# Substitutions in a minibinder against TraM

The target was the transcriptional repressor TraM from Brucella cytisi.

Target sequence: MRSENDTDLATVIRPLIGLTQDLRLATLENIVIDAIRHHRDLVNKSDALFQSLPEECRSGQTTDNPEYVEYIKSAIDMHTHMSGLTTLLGVLGYVPDVN

Starting binder sequence: QRRRRRRPITEEDMDLLHLAQEATAEFYEEKARKKGRGGITAELLREIPRLLAAVLEAVEEGRDPREVEEEVRRFFRRLA

A model of the two together, with the target as the first chain:
Amino acid sequence: MRSENDTDLATVIRPLIGLTQDLRLATLENIVIDAIRHHRDLVNKSDALFQSLPEECRSGQTTDNPEYVEYIKSAIDMHTHMSGLTTLLGVLGYVPDVN
Amino acid sequence: QRRRRRRPITEEDMDLLHLAQEATAEFYEEKARKKGRGGITAELLREIPRLLAAVLEAVEEGRDPREVEEEVRRFFRRLA
């Protein structure tokens, strides 16, 4: 249990805040729209990789199988991206229209 | 010209987004302590990206964050 972890997480996300704080609103909005679309793509990629897994990989037969490793990498990408997207939404301050 | 119907993201919306990610971390930590079918499997990892996408969509749609928080908690109870 580490109450200081919130401060450390804020330090990790501060580069995203600094990078975006001087952008024009329209530019930031487009970046966030692209990030929302990319998150959708990462979720779909993870699902496709799961569907391609050999049966032994799906049920807890953990292995160094390259397909399993690619699936895990896709989950890492999705979680990393989601954390950044959450930060960017906070910087933008509203949800843009994404179709 | 479209009317602006987007609501500002509230503190409750941001808390929901953080809560969903924290619950995911706790779930992974819990499952990492187990082995075999009780531990982390590809099947268990399949639904979590979909949950996070659904939470983001709920924020986009302006749903009540307290209602969505309960859905997140129910989701993880089912996976346990």
């Amino acid at each position: 249990m580490r109450s200081e972890n919130d401060t450390d997480l804020a330090t990790v996300i501060r580069p995203l805040i600094g990078l975006t704080q001087d952008l024009r609103l329209a530019t930031l909005e487009n970046i966030v729209i692209d990030a929302i679309r990319h998150h959708r793509d990462l979720v779909n990629k993870s699902d496709a990789l799961f569907q391609s897994l050999p049966e032994e990989c799906r049920s807890g037969q953990t292995t160094d199988n390259p397909e399993y490793v690619e699936y895990i990498k896709s989950a890492i990408d999705m979680h990393t991206h989601m954390s950044g997207l959450t930060t960017l939404l906070g910087v933008l301050g509203y949800v843009p229209d994404v179709n | 010209q479209r009317r602006r119907r987007r609501r500002p993201i509230t503190e409750e919306d941001m808390d929901l987004l953080h809560l969903a990610q924290e619950a995911t971390a706790e779930f992974y930590e819990e499952k990492a302590r187990k082995k075999g079918r009780g531990g982390i499997t590809a099947e268990l990892l399949r639904e979590i990206p979909r949950l996070l996408a659904a939470v983001l969509e709920a924020v986009e749609e302006g749903r009540d964050p307290r209602e969505v928080e309960e859905e997140v908690r129910r989701f993880f109870r089912r996976l346990a």

All structures and outcomes here are model predictions, not experimental results.

## Y to F at position 28, R to A at 46, V to Q at 59

Modeling suggested that these substitutions greatly loosened binding relative to the parent, the best design so far. In the parent, binder Y28 hydrogen-bonded to target H79, while binder R46 formed a salt bridge with target D47 and lay against F50. Binder V59 only grazed the target. Removing the hydroxyl and the long polar side chain may have mattered, but the variant could not be placed reliably, so the cause remained open.

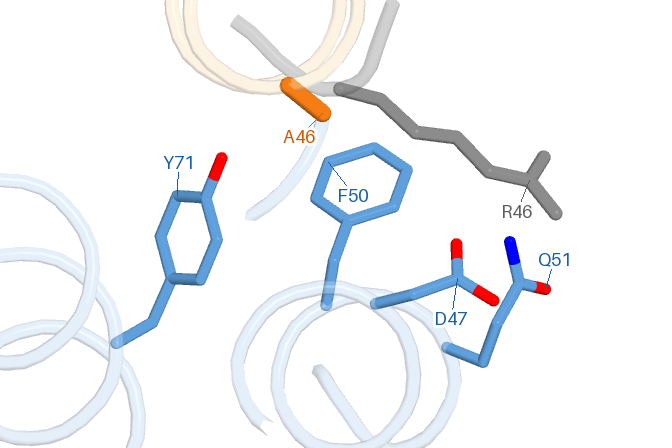
R to A at position 46 near target D47, F50 and Y71, with the old side chain gray, the new orange and target residues blue. Throughout, dashed lines are the polar contacts of just the one model drawn; the text goes by what most predictions agree on, which may be fewer bonds.

## I to L at position 9, L to I at 45

Evaluating this pair suggested unchanged binding, and the parent stayed. Binder loop residue 9 still nestled against target L89, G93, Y94 and V95, keeping its backbone hydrogen bond to G93. Residue 45, in the second helix, still met target Y71. Both sites apparently accepted either hydrophobic isomer.

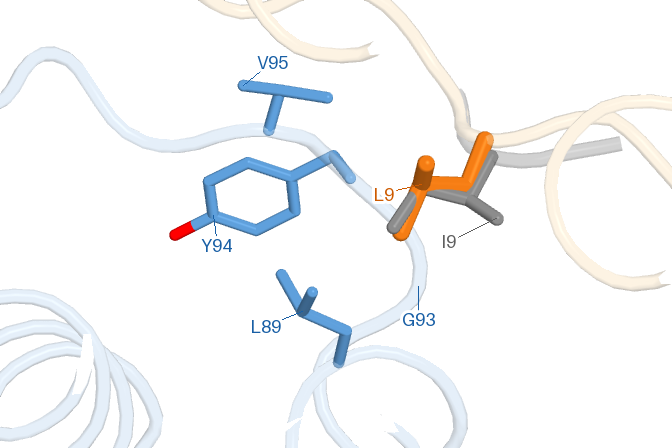
I to L at position 9, with target L89, G93, Y94 and V95.

## A to S at position 53

The predicted effect of A to S at position 53 was improved target engagement, making this variant the parent. The alanine, in the binder's second helix, had rested on target V43, whereas serine only brushed V43 and H39. These contacts did not explain the gain.

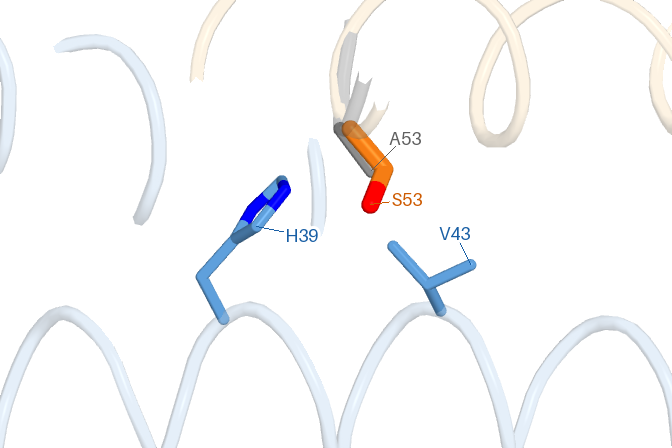
A to S at position 53, with target H39 and V43.

## A to V at position 42

The modeled complex suggested that A to V at position 42 loosened binding, so it was dropped. Valine kept alanine's contacts with target F50, R58, Y68 and Y71 and added L53. Its β-branched side chain may have fitted awkwardly at the start of the binder's second helix, despite touching more of the target.

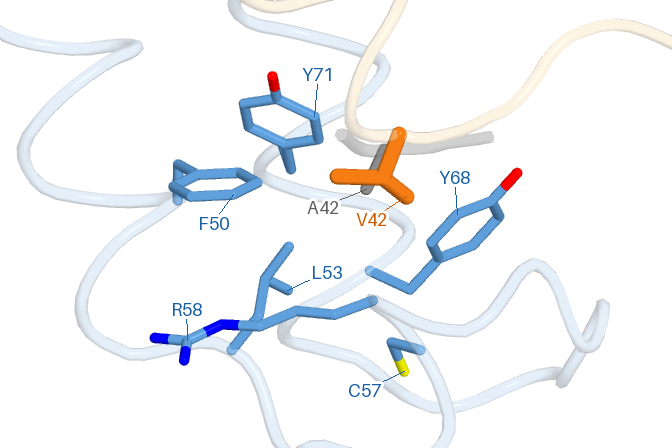
A to V at position 42, with target F50, L53, R58, Y68 and Y71.

## R to K at position 5, L to M at 45

Predicted binding was unchanged by this pair, and neither was kept. Binder K5 just reached target E29, and the flexible M45 extended from target Y71 to I72. Meanwhile, binder A42 and R46 lost their backbone hydrogen bonds to Y71, perhaps offsetting the added packing.

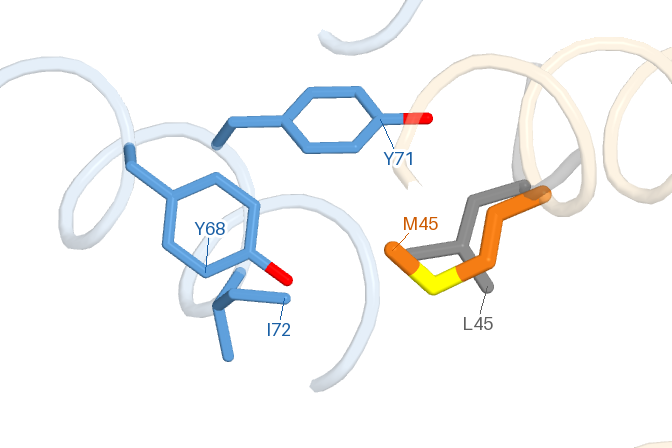
L to M at position 45, with target Y68, Y71 and I72.

## P to G at position 8

With P to G at position 8, predicted engagement fell, and proline stayed. Both residues barely met target G93 and Y94, so contacts offered no explanation. Proline restricts the backbone, and glycine may have left this binder loop too mobile.

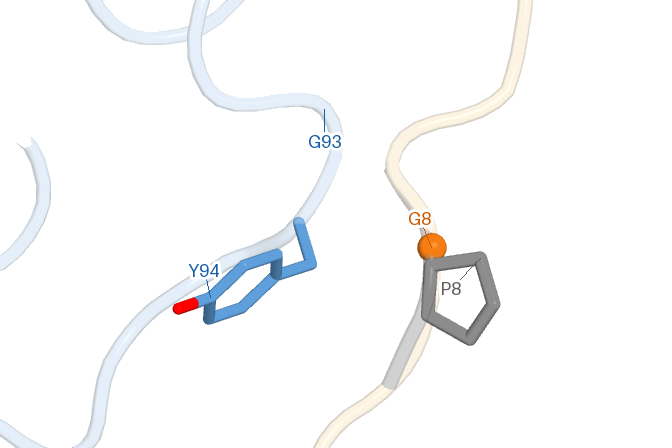
P to G at position 8, with target G93 and Y94.

## R to Q at position 5, L to W at 17

The model suggested that this variant bound far more loosely, and it was discarded. Binder residue 5 had no lasting contact either way. W17, in the first helix, touched target T86 as leucine had, but binder M14 lost its packing with T86, Q21 with M82, and L52 with M78. Binder L45 gained target I72, and S53 hydrogen-bonded to H39. The bulky indole plausibly displaced its neighbors, although it was not tested alone.

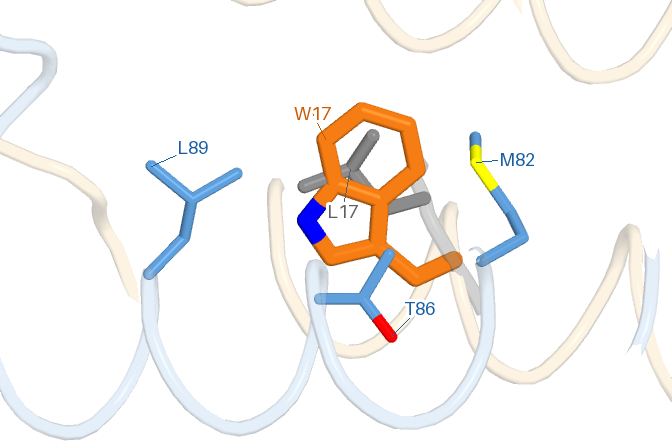
L to W at position 17, with target M82, T86 and L89.

## R to H at position 7, L to I at 45, E to L at 60

Evaluation of these substitutions suggested better binding, and all three entered the parent. Binder H7 kept the backbone hydrogen bond to target V95 and added packing there, while I45 stayed on target Y71. Binder L60 gave up glutamate's salt bridge with target R40 but lay against I36 as well as V95, a hydrophobic patch suited to leucine. Binder E57 took over the salt bridge, and L56 met target L85. No single substitution could be credited.

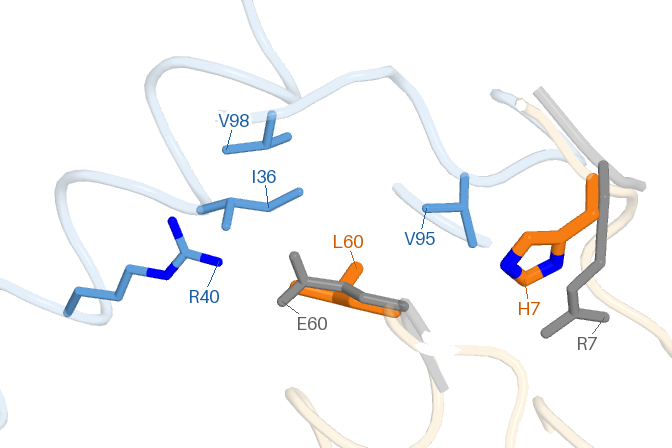
E to L at position 60 and R to H at 7, with target I36, R40 and V95.

## L to V at position 60

After L to V at position 60, predicted engagement was comparable, so leucine remained. The shorter valine held target V95 but lost I36, while binder R6 picked up target P96. Reaching I36 therefore seemed optional.

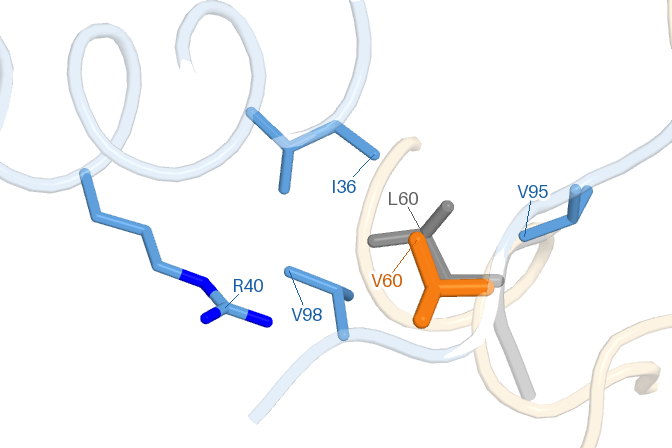
L to V at position 60, with target I36, R40 and V95.

## M to V at position 14, L to P at 56

The modeled complex indicated that this pair greatly loosened binding, and the parent stood. Binder V14 scarcely reached target T86 and G90, which methionine had covered. Binder P56 kept target H39 but exchanged L85 for M82. Elsewhere, binder Q21 switched a hydrogen bond from target T86 to S83, and Y28 lost its packing with H79. Either the shortened side chain or a proline distorting the second helix could have been responsible.

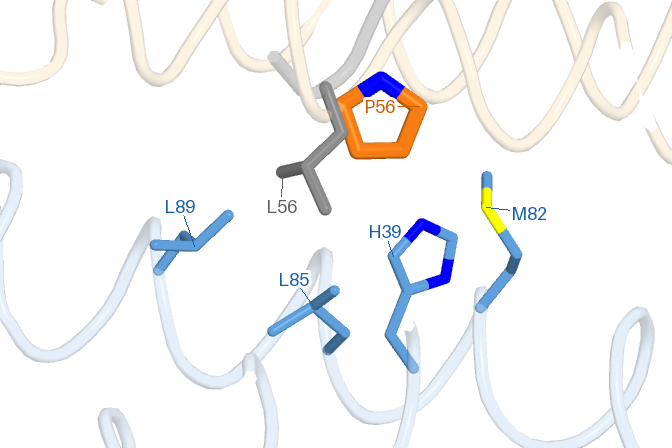
L to P at position 56, with target H39, M82 and L85.

## I to L at position 9, P to I at 49

Predictions for this pair suggested better binding, and both were carried forward. Binder L9 retained its packing but lost the backbone hydrogen bond to target G93. Where binder P49 had met only target M78, isoleucine spanned V43, A75 and M78. Because L9 had appeared in an earlier neutral variant, I49 was the likelier contributor, perhaps by filling this hydrophobic surface and regularizing the helix.

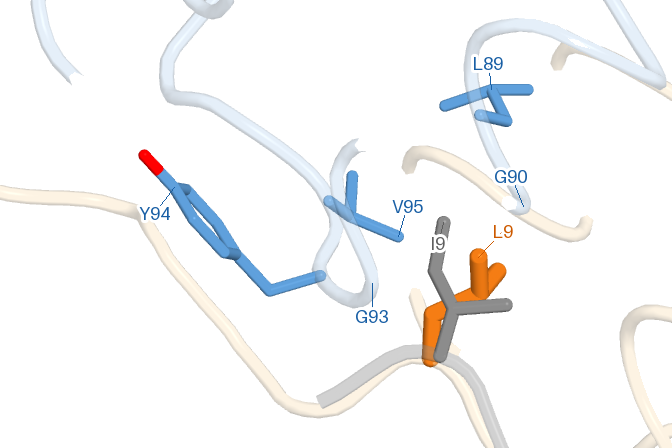
I to L at position 9, with target L89, G93, Y94 and V95.

## G to P at position 36, I to T at 40, L to F at 52

Together these reduced predicted engagement and were not kept. Binder loop residues 36 and 40 made little or no target contact. F52 pressed on target M78, H79 and M82, which leucine had only skimmed, but binder Q21 lost its packing with M82 and traded its hydrogen bond to the target S83 backbone for another to that residue. Crowding by the ring or an altered loop shape were both plausible causes.

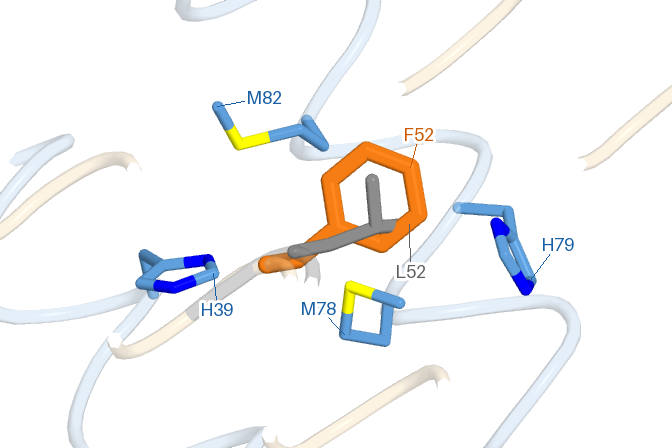
L to F at position 52, with target M78, H79 and M82.

## R to K at position 5, H to R at 7, S to A at 53

The model suggested that this variant left binding unchanged, so the parent stayed. Binder K5 remained peripheral, R7 kept the backbone hydrogen bond to target V95 without histidine's packing, and A53 sat on target V43 like serine. Binder L9 regained its bond to target G93. Neither H7 nor S53 seemed indispensable in this setting.

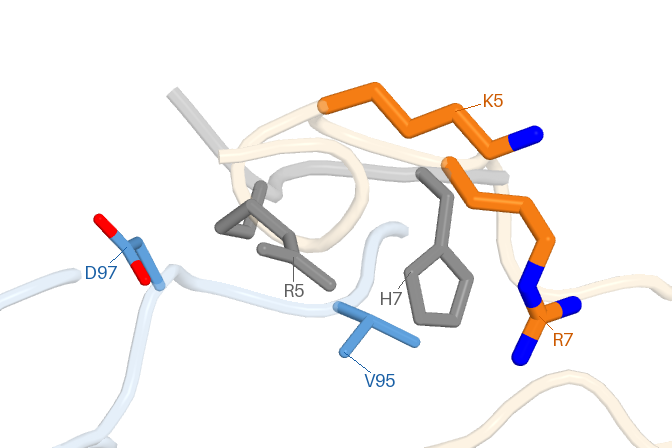
H to R at position 7 and R to K at 5, with target V95 and D97.

## R to Q at position 46

Evaluating R to Q at position 46 suggested unchanged binding, and arginine was retained. Glutamine lost the salt bridge with target D47 but hydrogen-bonded to target S46 and Y71 and still lay against F50. Neutral polar contacts apparently could replace the charge pair.

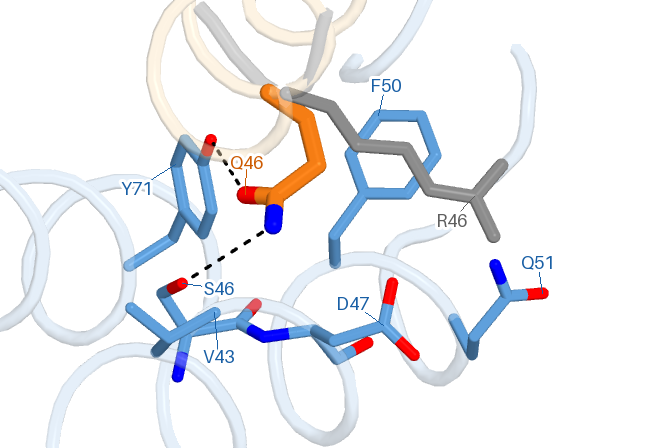
R to Q at position 46, with target S46, D47, F50 and Y71.

## R to I at position 5, R to Q at 50, E to Q at 57

Predicted engagement was comparable to the parent's, and none was adopted. Binder residues 5 and 50 contributed little contact before or after. Binder Q57 replaced the salt bridge to target R40 with a hydrogen bond, suggesting that a neutral partner could suffice.

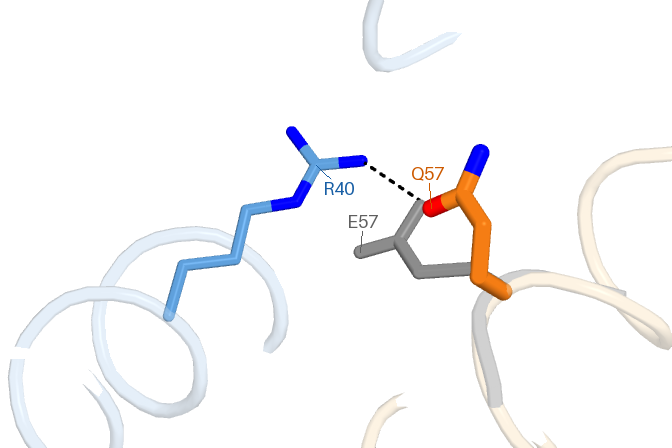
E to Q at position 57, with target R40.

## A to P at position 42

The modeled complex suggested that A to P at position 42 did not change binding, so alanine stayed. Proline lost the backbone hydrogen bond to target Y71 but added packing with L53, C57 and Y68. Proline often suits a helix's first turn, which may explain why it was tolerated where valine was not.

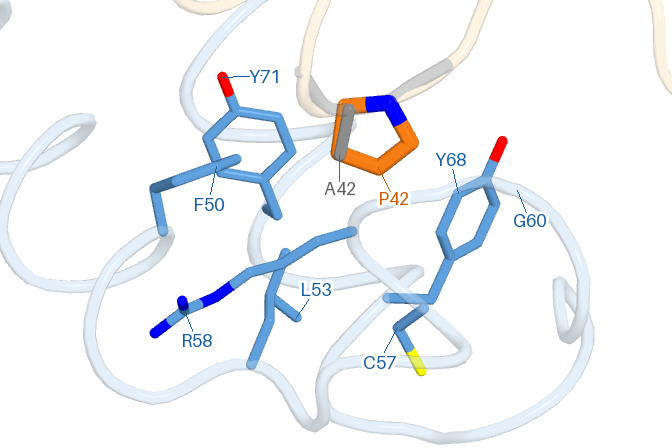
A to P at position 42, with target F50, L53, C57, R58, Y68 and Y71.

## R to Q at positions 3 and 6

Predictions suggested unchanged binding for this pair, which was not kept. Binder Q3 lost a faint contact with target D97. Q6 lost the salt bridge with target E29 but stayed against Y94. These loop charges appeared dispensable.

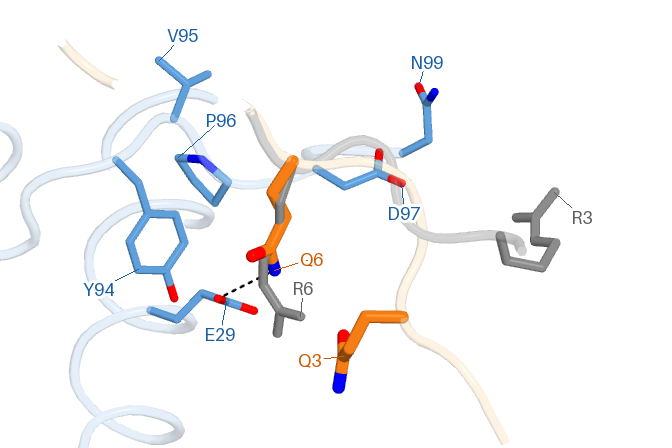
R to Q at positions 6 and 3, with target E29, Y94 and D97.

## R to K at positions 6 and 37, R to N at 46

These substitutions left predicted engagement comparable, and the parent remained. Binder K6 traded target E29 and Y94 for V95 and D97, while residue 37 stayed clear of the target. Binder N46 hydrogen-bonded to target D47 and Y71 and kept F50, again suggesting that polarity could stand in for charge.

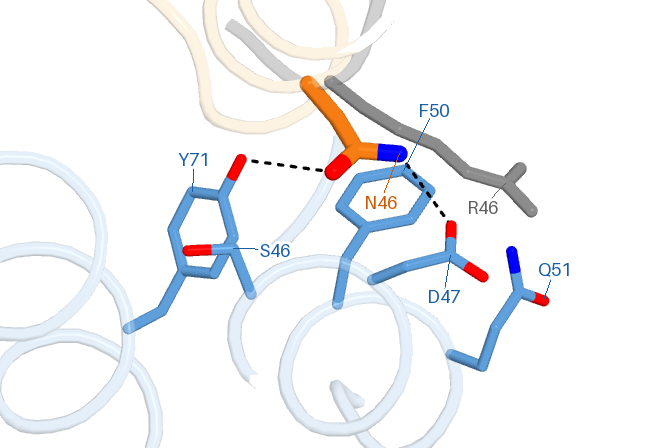
R to N at position 46, with target D47, F50 and Y71.

## The resulting design and the target's preferences

The best design carried H7, L9, I45, I49, S53 and L60. It had a confidently modeled interface and was predicted to bind far better than the start.

Final binder sequence: QRRRRRHPLTEEDMDLLHLAQEATAEFYEEKARKKGRGGITAELIREIIRLLSAVLEAVLEGRDPREVEEEVRRFFRRLA

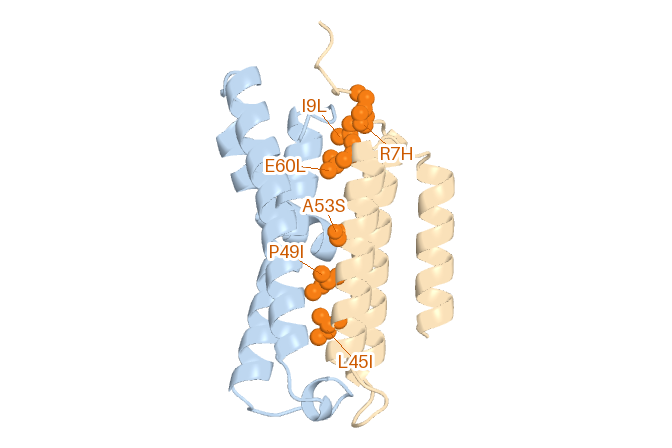
The whole final complex, with the target pale blue, the binder pale orange and side chains differing from the start as orange spheres.

The predictions favored aliphatic binder residues at position 9 against target L89 and G93 to V95, at 45 against Y71, at 49 across V43, A75 and M78, and at 60 against V95. They also favored keeping binder M14 and L17 on target T86, and L56 on H39 and L85. Binder position 42 suited alanine or proline, 53 a small residue, and 8 proline.

Polar binder residues served at 46, near target D47 and Y71, and at 57, facing R40, though neither needed a charge. Binder Q21 and Y28 supplied hydrogen bonds to target T86 and H79 but were never varied alone.

The predictions argued against G8 and V42 in the binder. Its W17, F52, V14, P56, F28 and A46 also warranted caution, although each appeared only alongside other substitutions. Extra contacts alone did not ensure better predicted binding.